# A three-helix minibinder against ribosomal protein bL12

The starting design is a 91-residue minibinder whose three helices all meet its target, the large ribosomal subunit protein bL12 of Candidatus Tremblaya phenacola.

Target sequence: MQTKDELLKQIESMSVTELNELIEALAKRFNISSSLTNLKANVNTKGQKANDNLDSKEFKVVLTDVGNNKIAVIKIIREVSGLGLKESKDIVENVPKLIKKNLNKMQAEEVKAKIETVGAKANVE

Starting design: SRRRRLQEFALRVWEELSEKSELLVRIAEAASDREFEVVVYEAGRRFELYLDEYGRNNPLAAELIRDEQEYTNRRFLRLFERRERERRRRQ

Modelled complex:
């Protein structure tokens, strides 16, 4: 492999199309070579439902009203849910919608509070 | 209206960038230490190109691109920290 400095210079001179081709080639190589990466990436990208068996009460947070700032709500939903951008946008566009479940009361109130900071409304159930 | 069209465009740019950033994060998870640095650098170049191409005349797009950069860089930092823990275990 070339030195780090040479590789960085090559990347700086590439067009957007060339950068996209490089990334696709790297993705293909890594997808072929690692099953652990695929398993972890699937968990991270498809929205993970937590199935923690905690001894506290089971609470969930439902988004009920998006308010006036849809984009800010999408950002918050992605941050608190761990879902990808497309899934978070889908939640925001199809209220009322479950955001997260299997939370203790404090966690659920924190999620609700974050959602309400941007003008949306959420319900802890 | 022009405001609505700019917002719709910014959202499409954000979705596209997010998909590519997610792919870069997955590549970084699988990468060797040298490749990890390349992927992080590539992501930064992509954010700069998106800002230059889409952010000059659309403040909302610029905001979303910068926010996506911060979000993605936090994921790279978590991966870096995991790599450091694994390297220490092998020593």
């Amino acid at each position: 492999m070339q030195t780090k400095d040479e590789l960085l210079k090559q990347i700086e001179s590439m067009s957007v199309t060339e950068l996209n081709e490089l990334i696709e080639a790297l993705a293909k190589r890594f997808n072929i070579s690692s099953s652990l990466t695929n398993l972890k990436a699937n968990v991270n990208t498809k929205g993970q439902k937590a199935n923690d068996n905690l001894d506290s009460k089971e609470f969930k947070v439902v988004l009920t009203d998006v308010g006036n700032n849809k984009i800010a709500v999408i950002k918050i939903i992605r941050e608190v849910s761990g879902l990808g951008l497309k899934e978070s946008k889908d939640i925001v566009e199809n209220v009322p919608k479950l955001i997260k479940k299997n939370l203790n009361k404090m966690q659920a109130e924190e999620v609700k509070a974050k959602i309400e900071t941007v003008g949306a409304k959420a319900n802890v159930e | 209206s022009r405001r609505r069209r700019l917002q719709e465009f910014a959202l499409r740019v954000w979705e596209e960038l997010s998909e590519k950033s997610e792919l870069l994060v997955r590549i970084a998870e699988a990468a060797s230490d040298r490749e990890f640095e390349v992927v992080v650098y590539e992501a930064g170049r992509r954010f700069e190109l998106y800002l230059d191409e889409y952010g000059r005349n659309n403040p909302l797009a610029a905001e979303l691109i910068r926010d996506e950069q911060e979000y993605t860089n936090r994921r790279f930092l978590r991966l870096f920290e995991r790599r450091e823990r694994e390297r220490r275990r092998r020593q």

Binder helix 2 lies along the target's N-terminal helices, from K4 to F30. Helix 3 meets a lysine-rich C-terminal region at target I71, K75 and R78, and helix 1 spans both regions. All structures and outcomes here are computed by a predictive model, and none is measured in an assay. Each step makes one substitution in the running best, initially the starting design.

## The target's basic patch and the start of helix 2

The E15D variant's predicted binding falls far below that of the running best. Binder E15, in helix 1, rests against target L85 and forms a salt bridge with K89. Aspartate keeps the charge but may lack the reach, and the model finds no reliable placement for the variant.

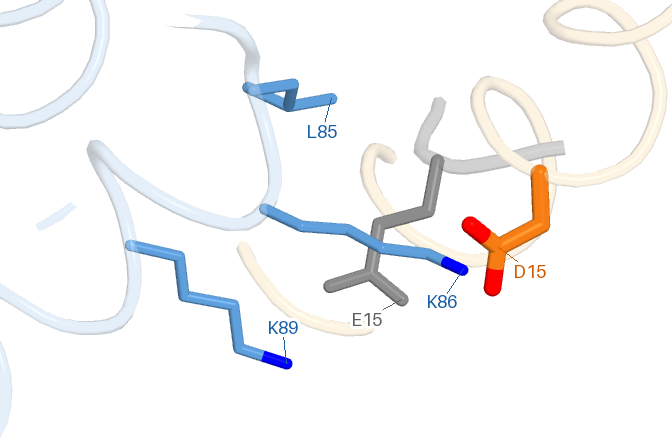
E15D laid onto the earlier pose near target L85, K86 and K89, with the old side chain gray, the new one orange and target residues blue. These views use one predicted model apiece and draw its polar contacts as dashes; only those that persist from model to model count as bonds in the text.

As a variant of the running best, E15F is predicted to be a far weaker binder. Phenylalanine could in principle cover target L85, but it is bulky and cannot pair with K89. The pose is again uncertain.

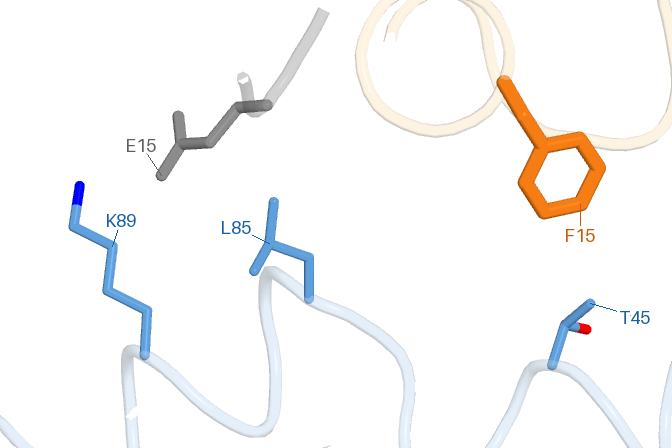
E15F laid onto the earlier pose near target T45, L85 and K89.

Should Y71R be adopted, the target is expected to be held much more weakly. Binder Y71, in helix 3, lies against target R78. Arginine replaces an aromatic partner with a like charge, which may explain why no dependable pose emerges.

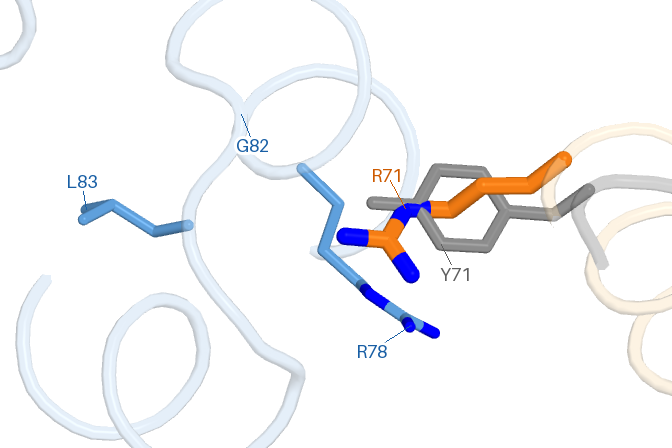
Y71R with target R78, G82 and L83.

The R34K variant greatly underperforms the running best in the prediction, and cannot be placed with confidence. Binder R34, in helix 2, has no lasting target contact and lysine preserves its charge, so the contacts do not explain this result.

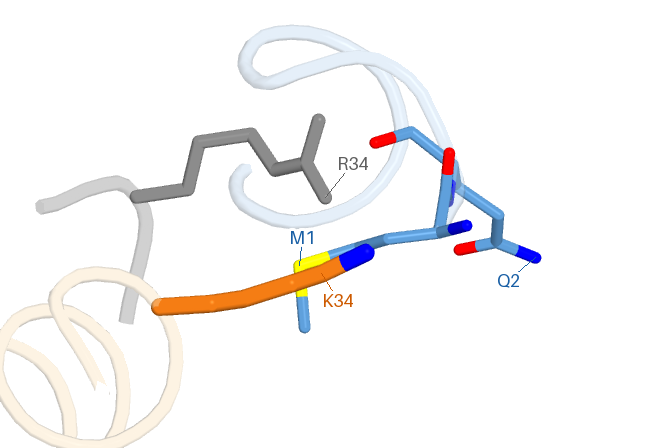
R34K laid onto the earlier pose near target M1 and Q2.

## The faces of helices 1 and 3

Q7Y is modelled as a stronger binder and becomes the running best. Binder Q7, early in helix 1, has no persistent contact, whereas tyrosine grazes target K70 and I71. The ring may extend the nonpolar cover around I71, although the contact is light and binder E63 loses its salt bridge with target K75.

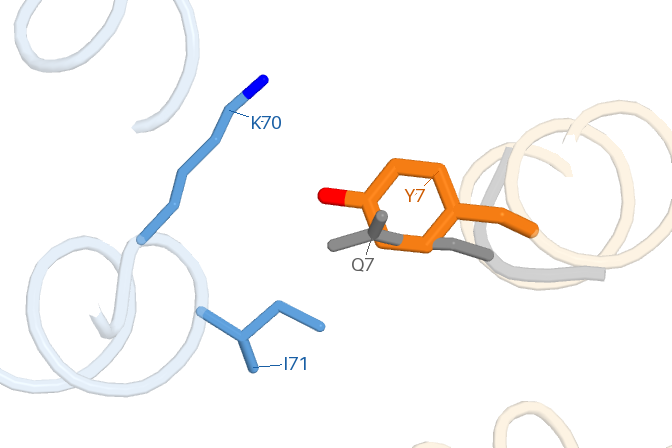
Q7Y with target K70 and I71.

With E15L, the predicted hold on the target is much weaker. Leucine might suit target L85 but offers K89 no opposite charge, and the variant has no well-defined pose.

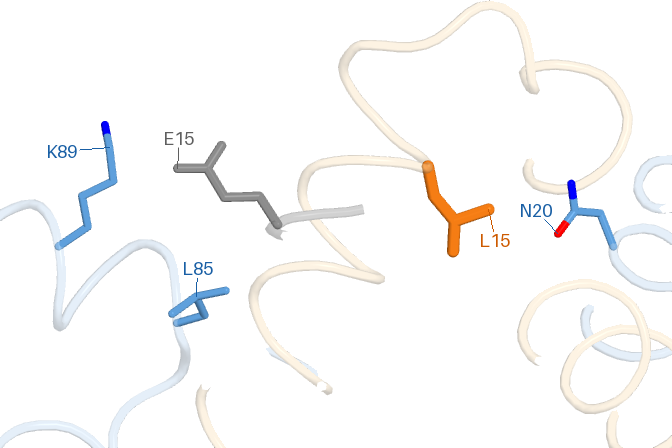
E15L laid onto the earlier pose near target N20, L85 and K89.

The R26M variant's computed binding falls well short of the running best. Binder R26, in helix 1, leans on target I32. Methionine is also long and flexible, yet yields no trustworthy pose, suggesting that arginine's charged, hydrogen-bonding tip matters too.

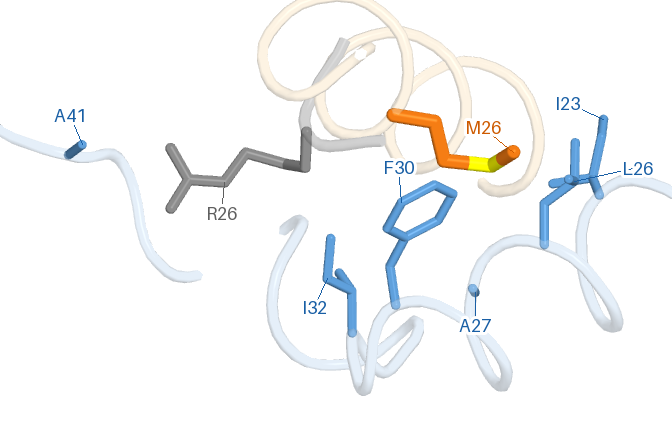
R26M laid onto the earlier pose near target I23, L26, A27, F30, I32 and A41.

D67E is predicted to be a weaker binder than the running best. Binder D67, in helix 3, both lies against target K75 and forms a salt bridge with it. Glutamate keeps the contact but loses the bridge, probably because its extra methylene misplaces the carboxylate.

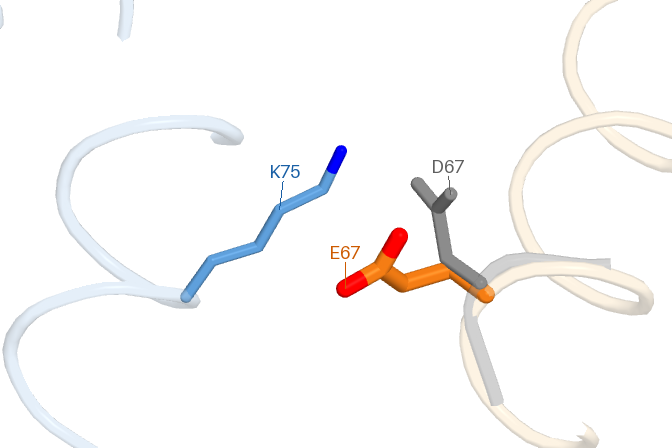
D67E with target K75.

Should K20P be adopted, the modelled grip on the target weakens sharply. Binder K20 forms a salt bridge with target E24. Proline removes that charge and is likely to distort helix 1, and either effect could account for the uncertain pose.

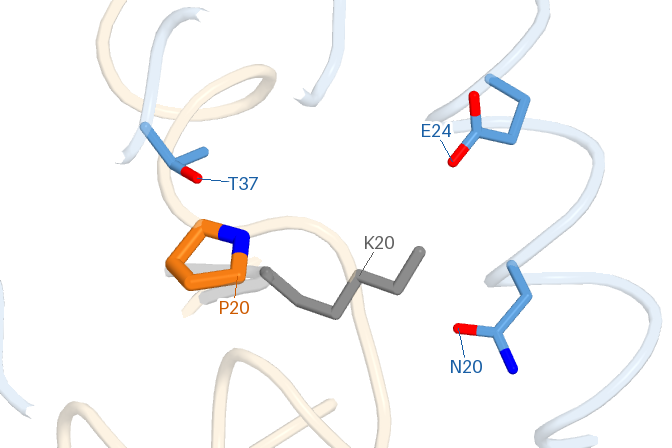
K20P laid onto the earlier pose near target N20, E24 and T37.

The L64I variant underperforms the running best in predicted binding. Both side chains touch target I71 from helix 3, and binder Y7 even settles against I71 in the variant. The contacts do not explain the decline, though a β-branched residue may suit this helical site less well.

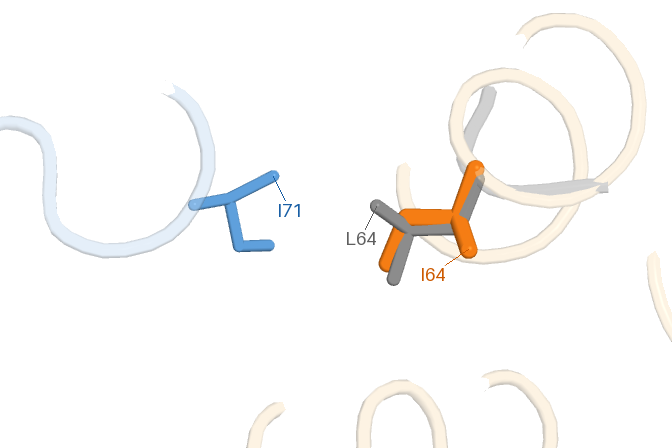
L64I with target I71.

## Side-chain packing along helices 2 and 1

E42I is predicted to be a stronger binder, and joins Q7Y in the running best. Binder E42, in helix 2, sits against target L19 and I23, a nonpolar setting for a carboxylate. Isoleucine instead meets target I11, L22 and I23, plausibly a better chemical match. Binder K20 also gains packing against target N20, I23 and E24, while binder E37 loses its packing with target K4.

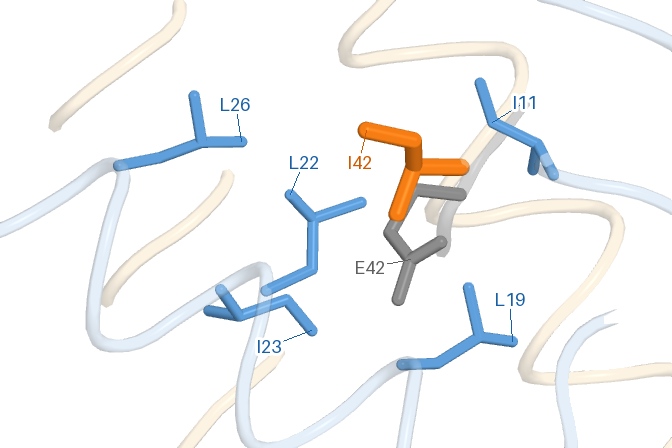
E42I with target I11, L19, L22, I23 and L26.

Should E15L be adopted in this new background, the target is again expected to be held far more weakly. This time there is a pose to inspect: leucine keeps the contact with target L85 but loses the K89 salt bridge. Binder Y7 gains contact with target I71, and binder Y50 loses a hydrogen bond to target N20. Together with E15D and E15F, this suggests that position 15 needs both charge and reach.

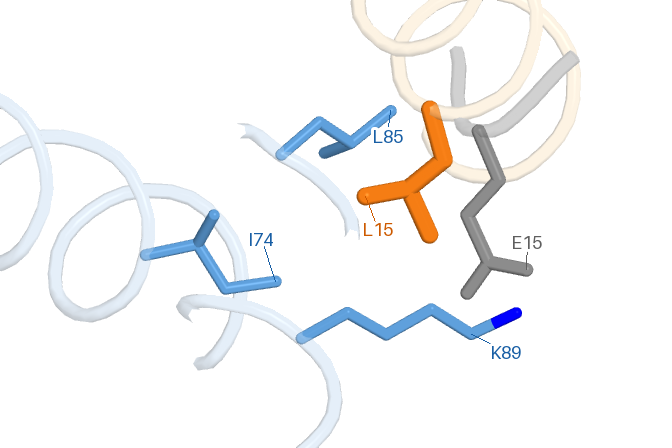
E15L with target I74, L85 and K89.

The W14V variant's predicted binding lies far below the running best. From helix 1, binder W14 spans target I71, I74, K75 and L85, while valine reaches only L85. Binder L11, S18 and L49 also lose their packing with target I71, L85 and S15, respectively. The large ring probably fills a space that valine cannot, steadying the nearby contacts.

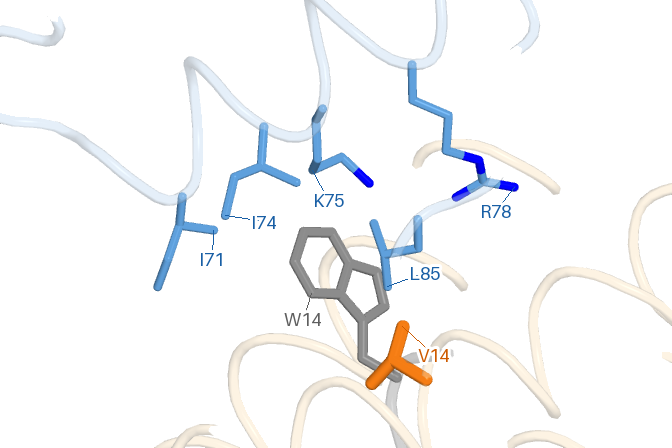
W14V with target I71, I74, K75, R78 and L85.

L23E is a weaker binder in the model. Binder L23, in helix 1, covers target I23 and A27, but glutamate only brushes A27, as might be expected of a charge facing a nonpolar surface. The pose shifts, and binder K20 loses its packing with target I23 and E24 and its bridge to E24. Binder Y7 and E63 gain contacts with target I71 and K75, apparently without making up the loss.

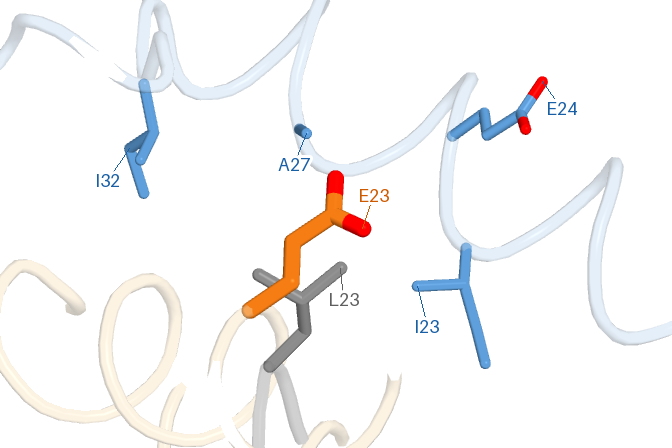
L23E with target I23, E24, A27 and I32.

## Helix 3 and contacts with the target's N-terminal region

If R74P is adopted, the predicted hold on the target is far weaker. Binder R74 forms a salt bridge with target E79, whereas proline makes no sustained contact and probably disturbs helix 3. Binder L49 also loses touch with target S15.

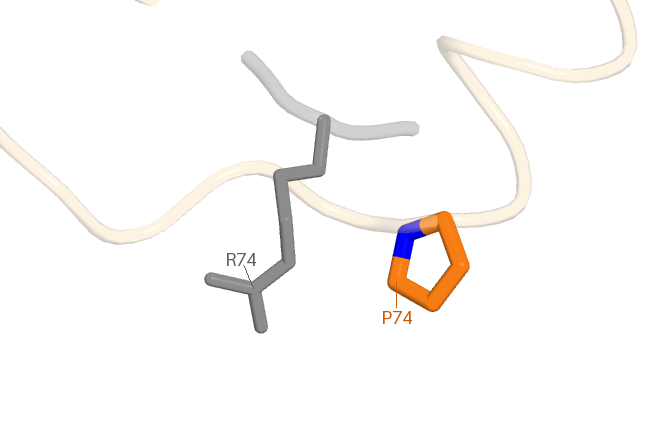
R74P, with the old binder laid onto the new pose and no target residue close enough to draw.

The Y41T variant's modelled binding greatly underperforms the running best. Binder Y41, in helix 2, lies across target L8, I11 and E12 and hydrogen-bonds to E12. Threonine retains a hydroxyl but presumably lacks the length and surface for these roles, and no reliable pose is found.

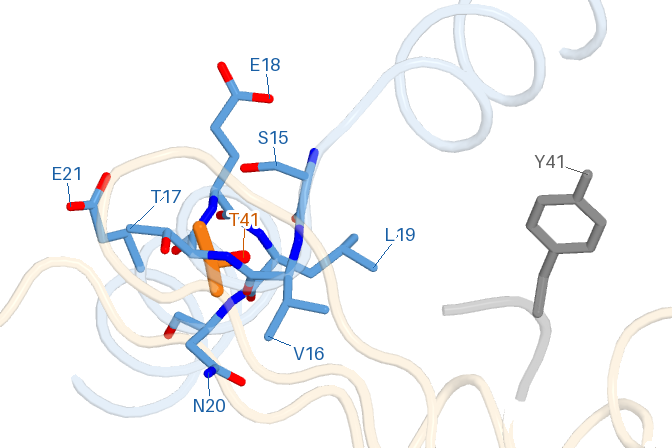
Y41T laid onto the earlier pose near target S15 through E21.

L64E is computed to be a much weaker binder, with an unresolved pose. It puts a carboxylate where binder L64 meets the nonpolar target I71. Since isoleucine also fares worse, though less severely, the site seems sensitive to both polarity and shape.

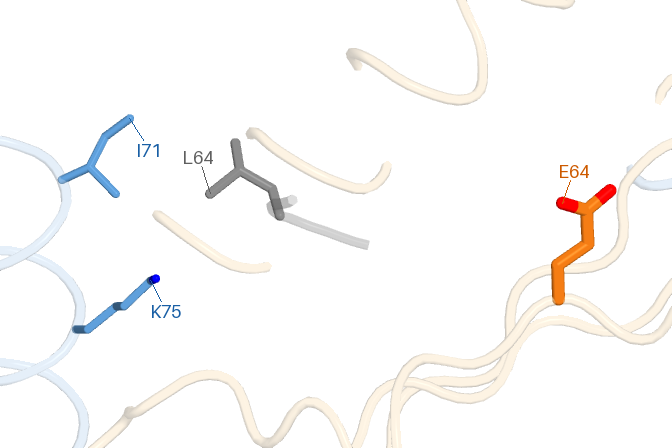
L64E laid onto the earlier pose near target I71 and K75.

With R75E, the target is predicted to be held more tightly, and the substitution is carried forward. Neither side chain at this helix 3 position keeps a steady target contact. Elsewhere, binder E22 gains a salt bridge with target R78, packing against G84 and a hydrogen bond to the L85 backbone. Binder S18 and Y50 lose their hydrogen bonds to target R78 and N20. The benefit appears indirect, perhaps because less positive charge now lies near a basic region of the target.

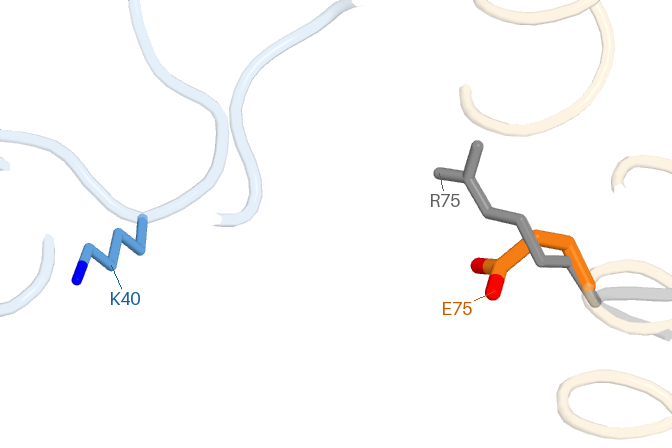
R75E with target K40.

The R26Y variant's predicted binding falls far short of the running best. Binder R26 by now touches target I32 and L36 and hydrogen-bonds to the S33 backbone. Tyrosine, like methionine, leaves the pose in doubt, so this loop may favor arginine's combination of a flexible stem and a polar tip.

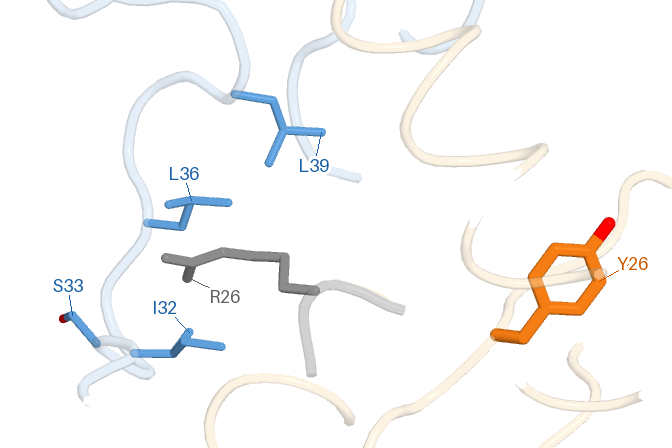
R26Y laid onto the earlier pose near target I32, S33, L36 and L39.

## What the target asks of a binder

The best design overall carries Q7Y, E42I and R75E. It is predicted to bind far better than the starting design, with a confidently modelled interface.

Final design: SRRRRLYEFALRVWEELSEKSELLVRIAEAASDREFEVVVYIAGRRFELYLDEYGRNNPLAAELIRDEQEYTNREFLRLFERRERERRRRQ

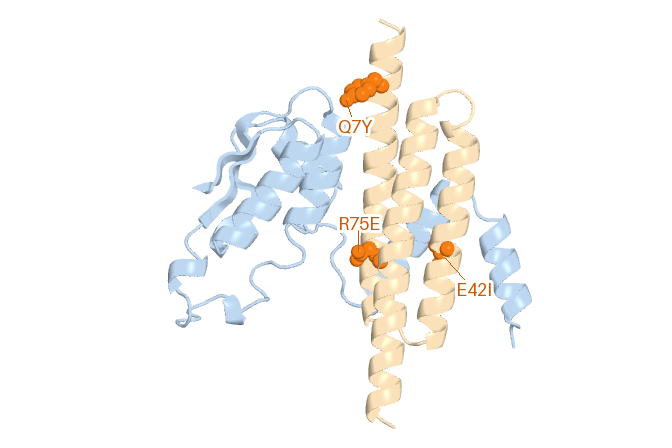
The final complex, with the target pale blue, the binder pale orange and side chains that differ from the start as orange spheres.

On the target's N-terminal helices, the predictions favor nonpolar side chains at binder positions 23 and 42, around target I23, and a tyrosine at 41 that both covers and hydrogen-bonds. At the edges, they favor keeping binder K20 opposite target E24 and binder R26 against the target's I32–L36 loop.

In the C-terminal region, they favor binder Y7, W14 and L64 around target I71, and binder Y71 against target R78. The target's basic residues are met by acids whose length appears to matter: aspartate at binder position 67 for K75, and glutamate at 15, which pairs with K89 earlier and rests against K86 in the final model. Glutamate is also preferred to arginine at binder position 75, without direct contact.

The predictions disfavor shrinking the large aromatics, placing charges against nonpolar patches and introducing proline into the helices. They also caution against assuming that a conservative substitution is harmless, since E15D, R34K, D67E and L64I all lower predicted binding.